Side-chain preferences of an antibody Fv against a bacterial thioesterase domain-containing protein

The target, a bacterial thioesterase domain-containing protein, has the sequence: MKDVFKNLVPPPTAQLLGWELIDVDVEQGTIRIAFHPDERMLNPHGTVQGGIVAAMLDDTMVPALYALTGGQYLASTIDLNVSFIRPVQPGRVIAEGRVVNRGRSVVFMEAELLSEDGKLLARATSSGIPIELAK

The starting antibody Fv has the sequence: VH: EVQLVQSGAEVKKPGSSVKVSCKASGGTFSGRRISWVRQAPGQGLEWMGGIVPLSDTTNYAQKFQGRVTITADESTSTAYMELSSLRSEDTAVYYCARRGGLLSSGSGSWGQGTLVTVSS VL: NFMLTQPHSVSESPGKTVTISCTRSSGSFGDQFLYWYQQRPGSAPTTVIYRGSKRPSGVPDRFSGSIDSSSNSASLTISGLKTEDEADYYCQSIDYANDGDVFGGGTKLTVL

Predicted structure:
Amino acid sequence: MKDVFKNLVPPPTAQLLGWELIDVDVEQGTIRIAFHPDERMLNPHGTVQGGIVAAMLDDTMVPALYALTGGQYLASTIDLNVSFIRPVQPGRVIAEGRVVNRGRSVVFMEAELLSEDGKLLARATSSGIPIELAK
Amino acid sequence: EVQLVQSGAEVKKPGSSVKVSCKASGGTFSGRRISWVRQAPGQGLEWMGGIVPLSDTTNYAQKFQGRVTITADESTSTAYMELSSLRSEDTAVYYCARRGGLLSSGSGSWGQGTLVTVSS
Amino acid sequence: NFMLTQPHSVSESPGKTVTISCTRSSGSFGDQFLYWYQQRPGSAPTTVIYRGSKRPSGVPDRFSGSIDSSSNSASLTISGLKTEDEADYYCQSIDYANDGDVFGGGTKLTVL
């Protein structure tokens, strides 16, 4: 990560979830992230807990805003709406996120979580308040 | 939409190397993966490798490991593919390409292709 | 590691419908990493289907994509065939374990 993510210290949640940048388009505000949920994150049925799935999707959308704004903004979440489509197994998963619309006071974002073989696992929309980062 | 423009055709001798360029214009270069794909005469598309310029993350197809080097220059928005120890079977059209986009985004882009002819 | 297998050629008459298959050799087929490209002679490939079934702007709706889980295969379907559809067609997927692209062998479509 040379330009957009170069000076960002990963938050503890990104380290917990195994957040790994795959690619990013800073002009379009789109991002692709790998996550690595493990056995600590499972429900009693042995699949990743829905709250953890929601956290991975949120941690995809906020970095998309960061990328679009050249590292100037993160989002403070107002809402997060998740559709859980398939069970999520522990191991590597792929998320894709984008900024749908950026206003002065509110940003709208969406994300999808995919298995490594390309099956849709979950889908989310979110709105948030842009929070300017100190330089 | 991003346009990918490649360097011109080349004629090379066996044992030499070739370096093909791919310049991205009208869009973002650094964060988007660029792949290299070749096509020998009358043959199908064959993936060679790719790079994410922002992270300098490269990955190469096993067939080309050790002979291909993919690099990027962010200051010129240009990716490069260098293939060494050329053989006659390396005669092909070499394409740079970007995959189709993320959520609701575009279909991706292909460069126009660069013909590399390896002959003695 | 997996391979994508396509028929070598297909042919059909103008106005009819043709289906081109793409079978994945191992693992299950997810549609989110499935692409179809059209390549006319002397030209670079162009995308006609991405993410399994989505069409880029400018691609006619007579092009459609689908996946059949029972046969572990994807299909490109072209209805109302036109002579301009005569081309080579490639499926492509992503091997995220190795972060690489996997192409099918290609299918030559002839419109008789």

The site lies mainly on the target's strands and their adjoining loops. The heavy chain meets the acidic stretch around target Asp25 and Glu27 with CDR-H1, reaches target Asp3 with CDR-H2, and lays CDR-H3 across the strands bearing target Arg32, Glu96 and Glu112. The light chain covers target Ile22, Ile94 and Leu114 and the loop from Glu116 to Lys119. Residues are numbered sequentially along each chain, without an antibody numbering scheme. All structures and binding outcomes described here are computed predictions, not measurements. Each step mutates the baseline, meaning the best design so far.

The first step is heavy-chain L54F in CDR-H2, where the leucine rests against target Asp3. The variant scores far below the baseline. It has no reliably predicted binding mode, and the leucine's modest contact does not explain so large a loss.

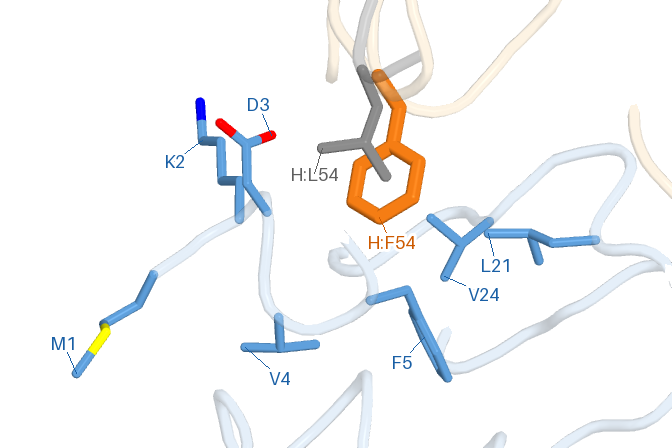
Heavy-chain L54F, with the old side chain in gray, the new one in orange, and target residues including Asp3, Phe5 and Val24 in blue. The close-ups each come from a single predicted structure, whose polar contacts are dashed; only those that persist from model to model count as bonds in the text.

Heavy-chain L54W replaces the same leucine beside target Asp3 with tryptophan. This scores below the baseline. The model cannot place the complex with confidence, so how the indole would meet the target is unclear.

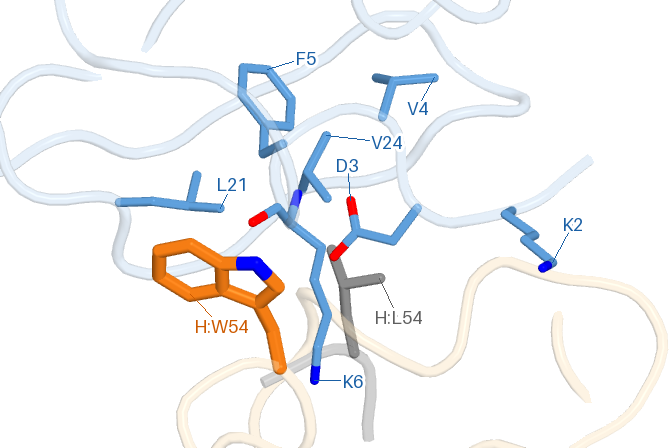
Heavy-chain L54W with target Lys2, Asp3, Phe5 and Lys6.

Next, heavy-chain L54Y offers target Asp3 a tyrosine in place of the leucine. The result is about level with the baseline, and leucine stays. The tyrosine hydrogen-bonds to the backbone of target Lys2 and Val4 and lies against Lys2, Asp3, Val24 and Val26, so an aromatic ring can fit here. Elsewhere, heavy-chain Leu102 gains a backbone hydrogen bond to target Glu96 but leaves target Thr30 and Arg32, and the gains and losses may cancel.

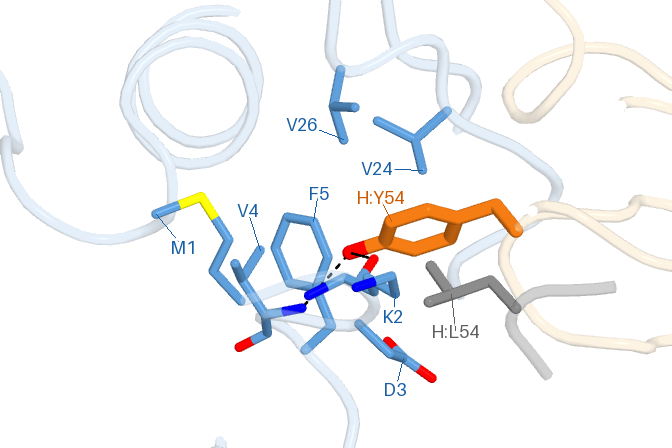
Heavy-chain L54Y with target Lys2, Val4, Val24 and Val26.

Light-chain F33N alters a CDR-L1 phenylalanine that covers target Ile94, Leu114 and the loop from Glu116 to Gly118. It scores far below the baseline, and no dependable complex emerges. A small polar amide is probably a poor substitute for a ring over these hydrophobic side chains.

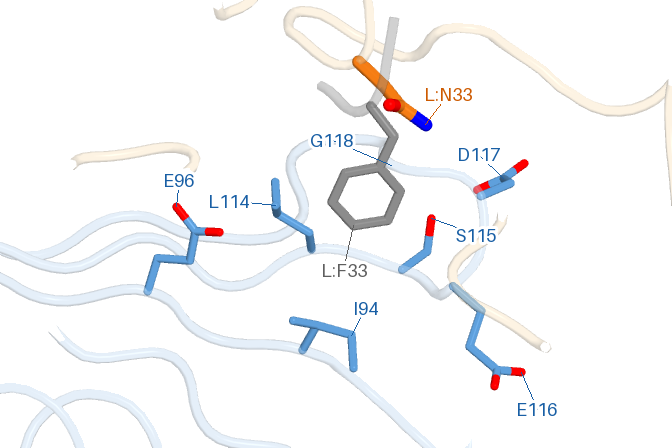
Light-chain F33N with target Ile94, Leu114 and Gly118.

Heavy-chain S55A removes the hydroxyl from a CDR-H2 serine that has no persistent contact with the target. The variant scores below the baseline, and its placement is uncertain. Contacts do not account for this, although the serine might help to shape its own loop.

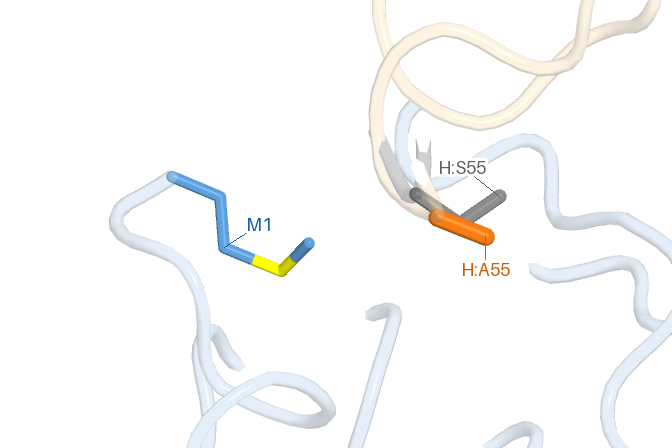
Heavy-chain S55A with target Met1.

Light-chain F33S returns to the ring over target Ile94 and Leu114, substituting serine. The design scores far below the baseline, without a well-defined binding mode. Together with the asparagine result, this suggests that the patch needs more nonpolar cover than a small polar residue supplies.

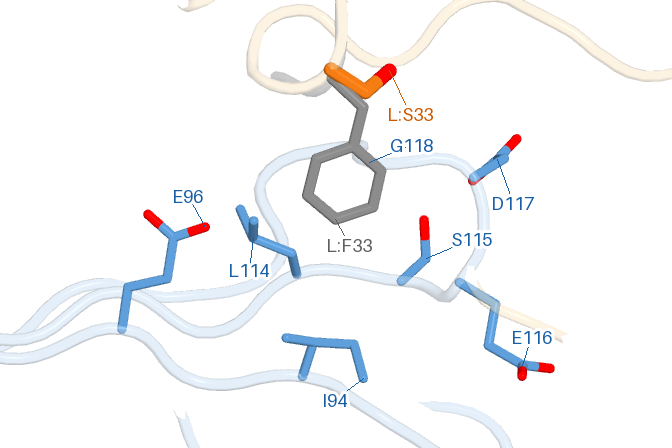
Light-chain F33S with target Ile94, Leu114 and Glu116.

In CDR-H3, heavy-chain G101S adds a side chain to a glycine that only grazes target Arg32. This scores above the baseline and is carried forward. The serine hydrogen-bonds to target Glu96. In addition, the backbone of heavy-chain Gly100 bonds to target Arg32 and heavy-chain Glu74 forms a salt bridge with target Lys6, while heavy-chain Leu102 loses its contact with target Arg32. A short hydroxyl donor suits the glutamate's carboxylate and plausibly anchors the loop to the strands.

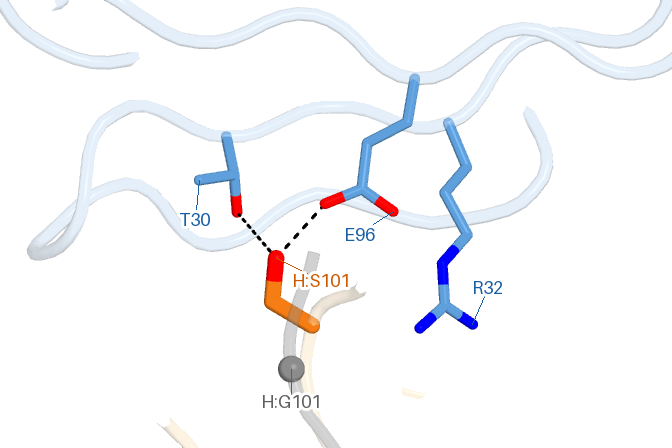
Heavy-chain G101S with target Thr30, Arg32 and Glu96.

The next step pairs heavy-chain T28S with light-chain Y96F. The threonine now touches target Val26, while the CDR-L3 tyrosine sits against target Ile22, Ile94 and Glu116 and makes a backbone hydrogen bond with target Arg92. The pair scores far below the baseline and yields no trustworthy structure. The loss of the threonine's methyl, the tyrosine's hydroxyl or both could be responsible.

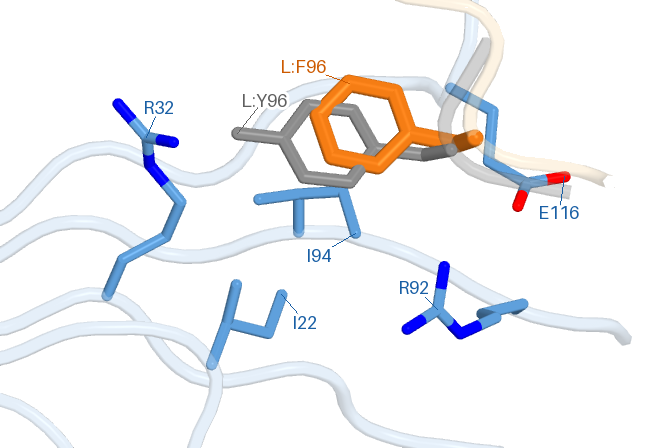
Light-chain Y96F with target Ile22, Arg32, Ile94 and Glu116.

Light-chain S28T and Y96I change a CDR-L1 serine that hydrogen-bonds to target Lys119, along with the same tyrosine over target Ile22 and Ile94. Together they score far below the baseline, leaving the binding mode unresolved. Isoleucine may lack the reach and flat face of the ring, but its effect cannot be separated from that of the threonine.

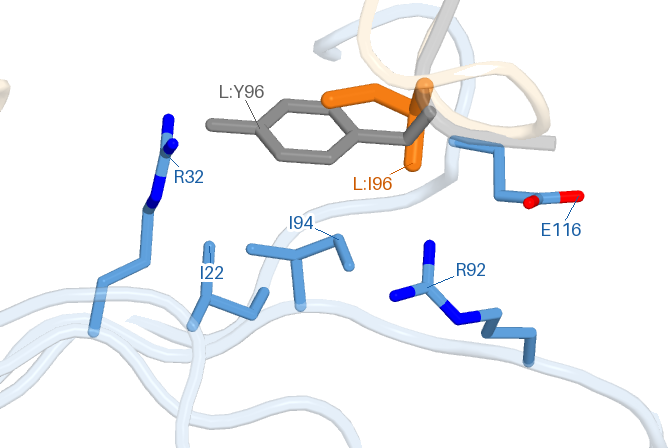
Light-chain Y96I with target Ile22, Arg92 and Ile94.

Heavy-chain G26K and S104F replace two residues with only slight contacts, the CDR-H1 glycine with target Glu27 and the CDR-H3 serine with target Gln28, Thr30 and Arg98. The variant scores about the same as the baseline and is not kept. The lysine finds no lasting partner, whereas the phenylalanine spreads over target Glu96, Gly97, Arg98, Glu110 and Glu112. CDR-H1 gains contacts with target Val26 and Glu27, but backbone hydrogen bonds to target Val24 and Arg32 disappear, as does the salt bridge to Lys6. The interface seems to trade one set of interactions for another.

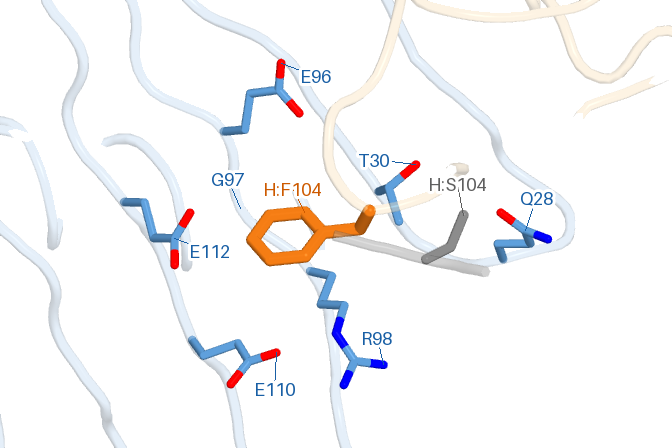
Heavy-chain S104F with target Glu96, Arg98, Glu110 and Glu112.

Light-chain Y96V changes only the tyrosine that lies on target Ile22, Ile94 and Glu116. It scores far below the baseline, and the Fv cannot be positioned reliably. Here the loss belongs to this position alone, which suggests that a short branched side chain cannot span the patch even though it is hydrophobic.

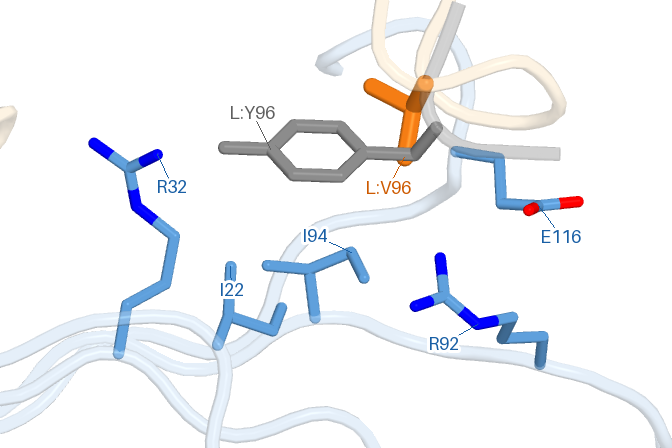
Light-chain Y96V with target Ile22, Ile94 and Glu116.

Heavy-chain L54F is then combined with light-chain Y96L. The original leucine touches target Asp3 and Lys6, and the tyrosine still covers target Ile22 and Ile94. This combination scores far below the baseline, with no credible arrangement of the complex. The result agrees with the other tyrosine replacements, although either mutation may contribute.

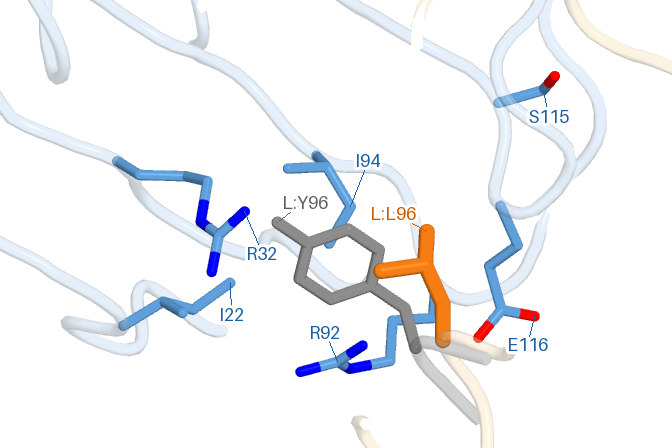
Light-chain Y96L with target Ile22, Arg32, Ile94 and Glu116.

Heavy-chain S104I puts isoleucine in place of the serine that brushes target Gln28, Thr30 and Arg98. Scoring above the baseline, it is retained alongside G101S. The isoleucine packs against those same residues, probably using the threonine's methyl and the aliphatic stems of the glutamine and arginine. Unlike the earlier phenylalanine, it fills out the serine's own neighbourhood. Light-chain Gln32 also reaches target Leu120, while the salt bridge to target Lys6 and the contact of light-chain Tyr96 with target Ile22 are lost.

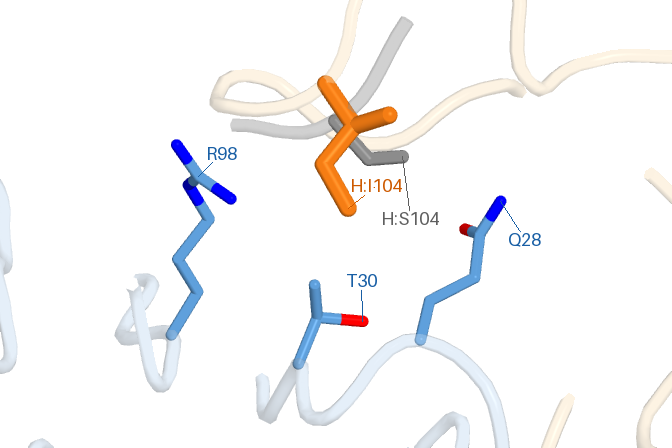
Heavy-chain S104I with target Gln28, Thr30 and Arg98.

Heavy-chain G27K and L54F come next. The CDR-H1 glycine skims target Glu27, and the leucine is by now only loosely in touch with target Lys2, Asp3, Phe5, Lys6, Leu21 and Val24. The pair scores far above the baseline, and both mutations are carried forward. The phenylalanine nestles among target Met1, Lys2, Asp3, Phe5, Leu21, Val24 and Val26, while the lysine stays at the fringe of target Glu27. CDR-H1 also rearranges: heavy-chain Ser30 hydrogen-bonds to target Asp25 and Val26, and the backbone of heavy-chain Arg33 to target Asp23, as bonds from heavy-chain Thr28 and Gly31 are lost.

Burial of the ring in a largely hydrophobic pocket is a plausible source of the gain, and a positive charge near the acidic stretch may help. Neither mutation can take sole credit. Because L54F alone scores far below the starting design, any benefit from it appears to depend on the lysine, the remodelled CDR-H3 or both.

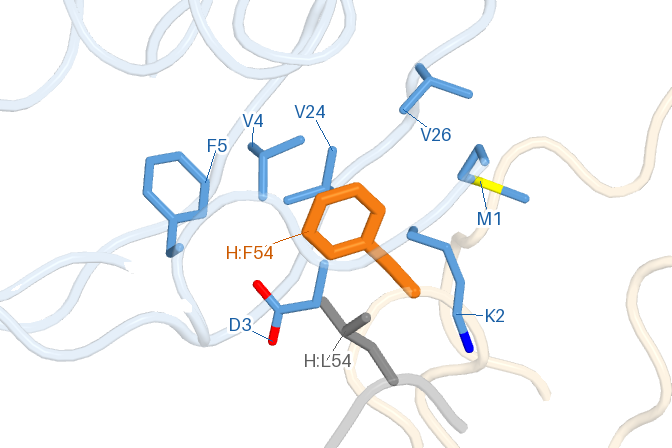
Heavy-chain L54F with target Met1, Phe5, Val24 and Val26.

Light-chain G30S and Y96I alter a CDR-L1 glycine whose backbone pairs with that of target Asp117, and the tyrosine, which in this baseline touches target Ile22, Ile94 and Glu116 and hydrogen-bonds to Arg32. The variant scores far below the baseline and has no settled orientation on the target. Losing the tyrosine is a likely cause, though serine could also disturb a loop shape that glycine permits.

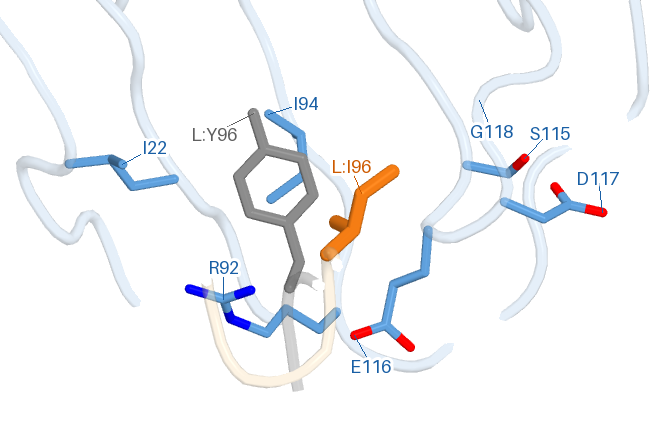
Light-chain Y96I with target Ile22, Ile94, Glu116 and Asp117.

The best design overall carries heavy-chain G27K, L54F, G101S and S104I with an unchanged light chain. It scores far above the start in predicted binding, and its interface is modelled with confidence.

Its sequence is: VH: EVQLVQSGAEVKKPGSSVKVSCKASGKTFSGRRISWVRQAPGQGLEWMGGIVPFSDTTNYAQKFQGRVTITADESTSTAYMELSSLRSEDTAVYYCARRGSLLISGSGSWGQGTLVTVSS VL: NFMLTQPHSVSESPGKTVTISCTRSSGSFGDQFLYWYQQRPGSAPTTVIYRGSKRPSGVPDRFSGSIDSSSNSASLTISGLKTEDEADYYCQSIDYANDGDVFGGGTKLTVL

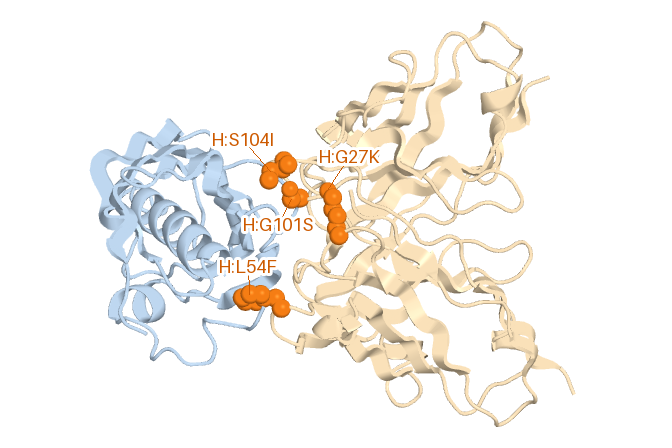
The whole final complex, with the target in pale blue, the binder in pale orange and the side chains that differ from the start as orange spheres.

Against this target, the predictions favor keeping two light-chain aromatics: Phe33 over target Ile94 and Leu114, and Tyr96 over target Ile22 and Ile94, within hydrogen-bonding reach of Arg32. Beside them, the CDR-L1 backbone pairs with target Asp117 and Gly118. In CDR-H3, where heavy-chain Leu102 and Leu103 cover the strands, they favor a small hydrogen-bond donor at position 101 for target Glu96 and a branched aliphatic residue at 104 against target Thr30 and Arg98. Polar CDR-H1 residues, heavy-chain Ser30 and Arg32, engage target Asp25. Phenylalanine at heavy-chain 54 fills the pocket by the target's N-terminus, but is favored only in the company of heavy-chain Lys27, Ser101 and Ile104. The predictions argue against small polar residues at light-chain 33 and against replacing light-chain Tyr96, most clearly with valine. At least in the starting design, they also disfavor tryptophan at heavy-chain 54 and alanine at heavy-chain 55.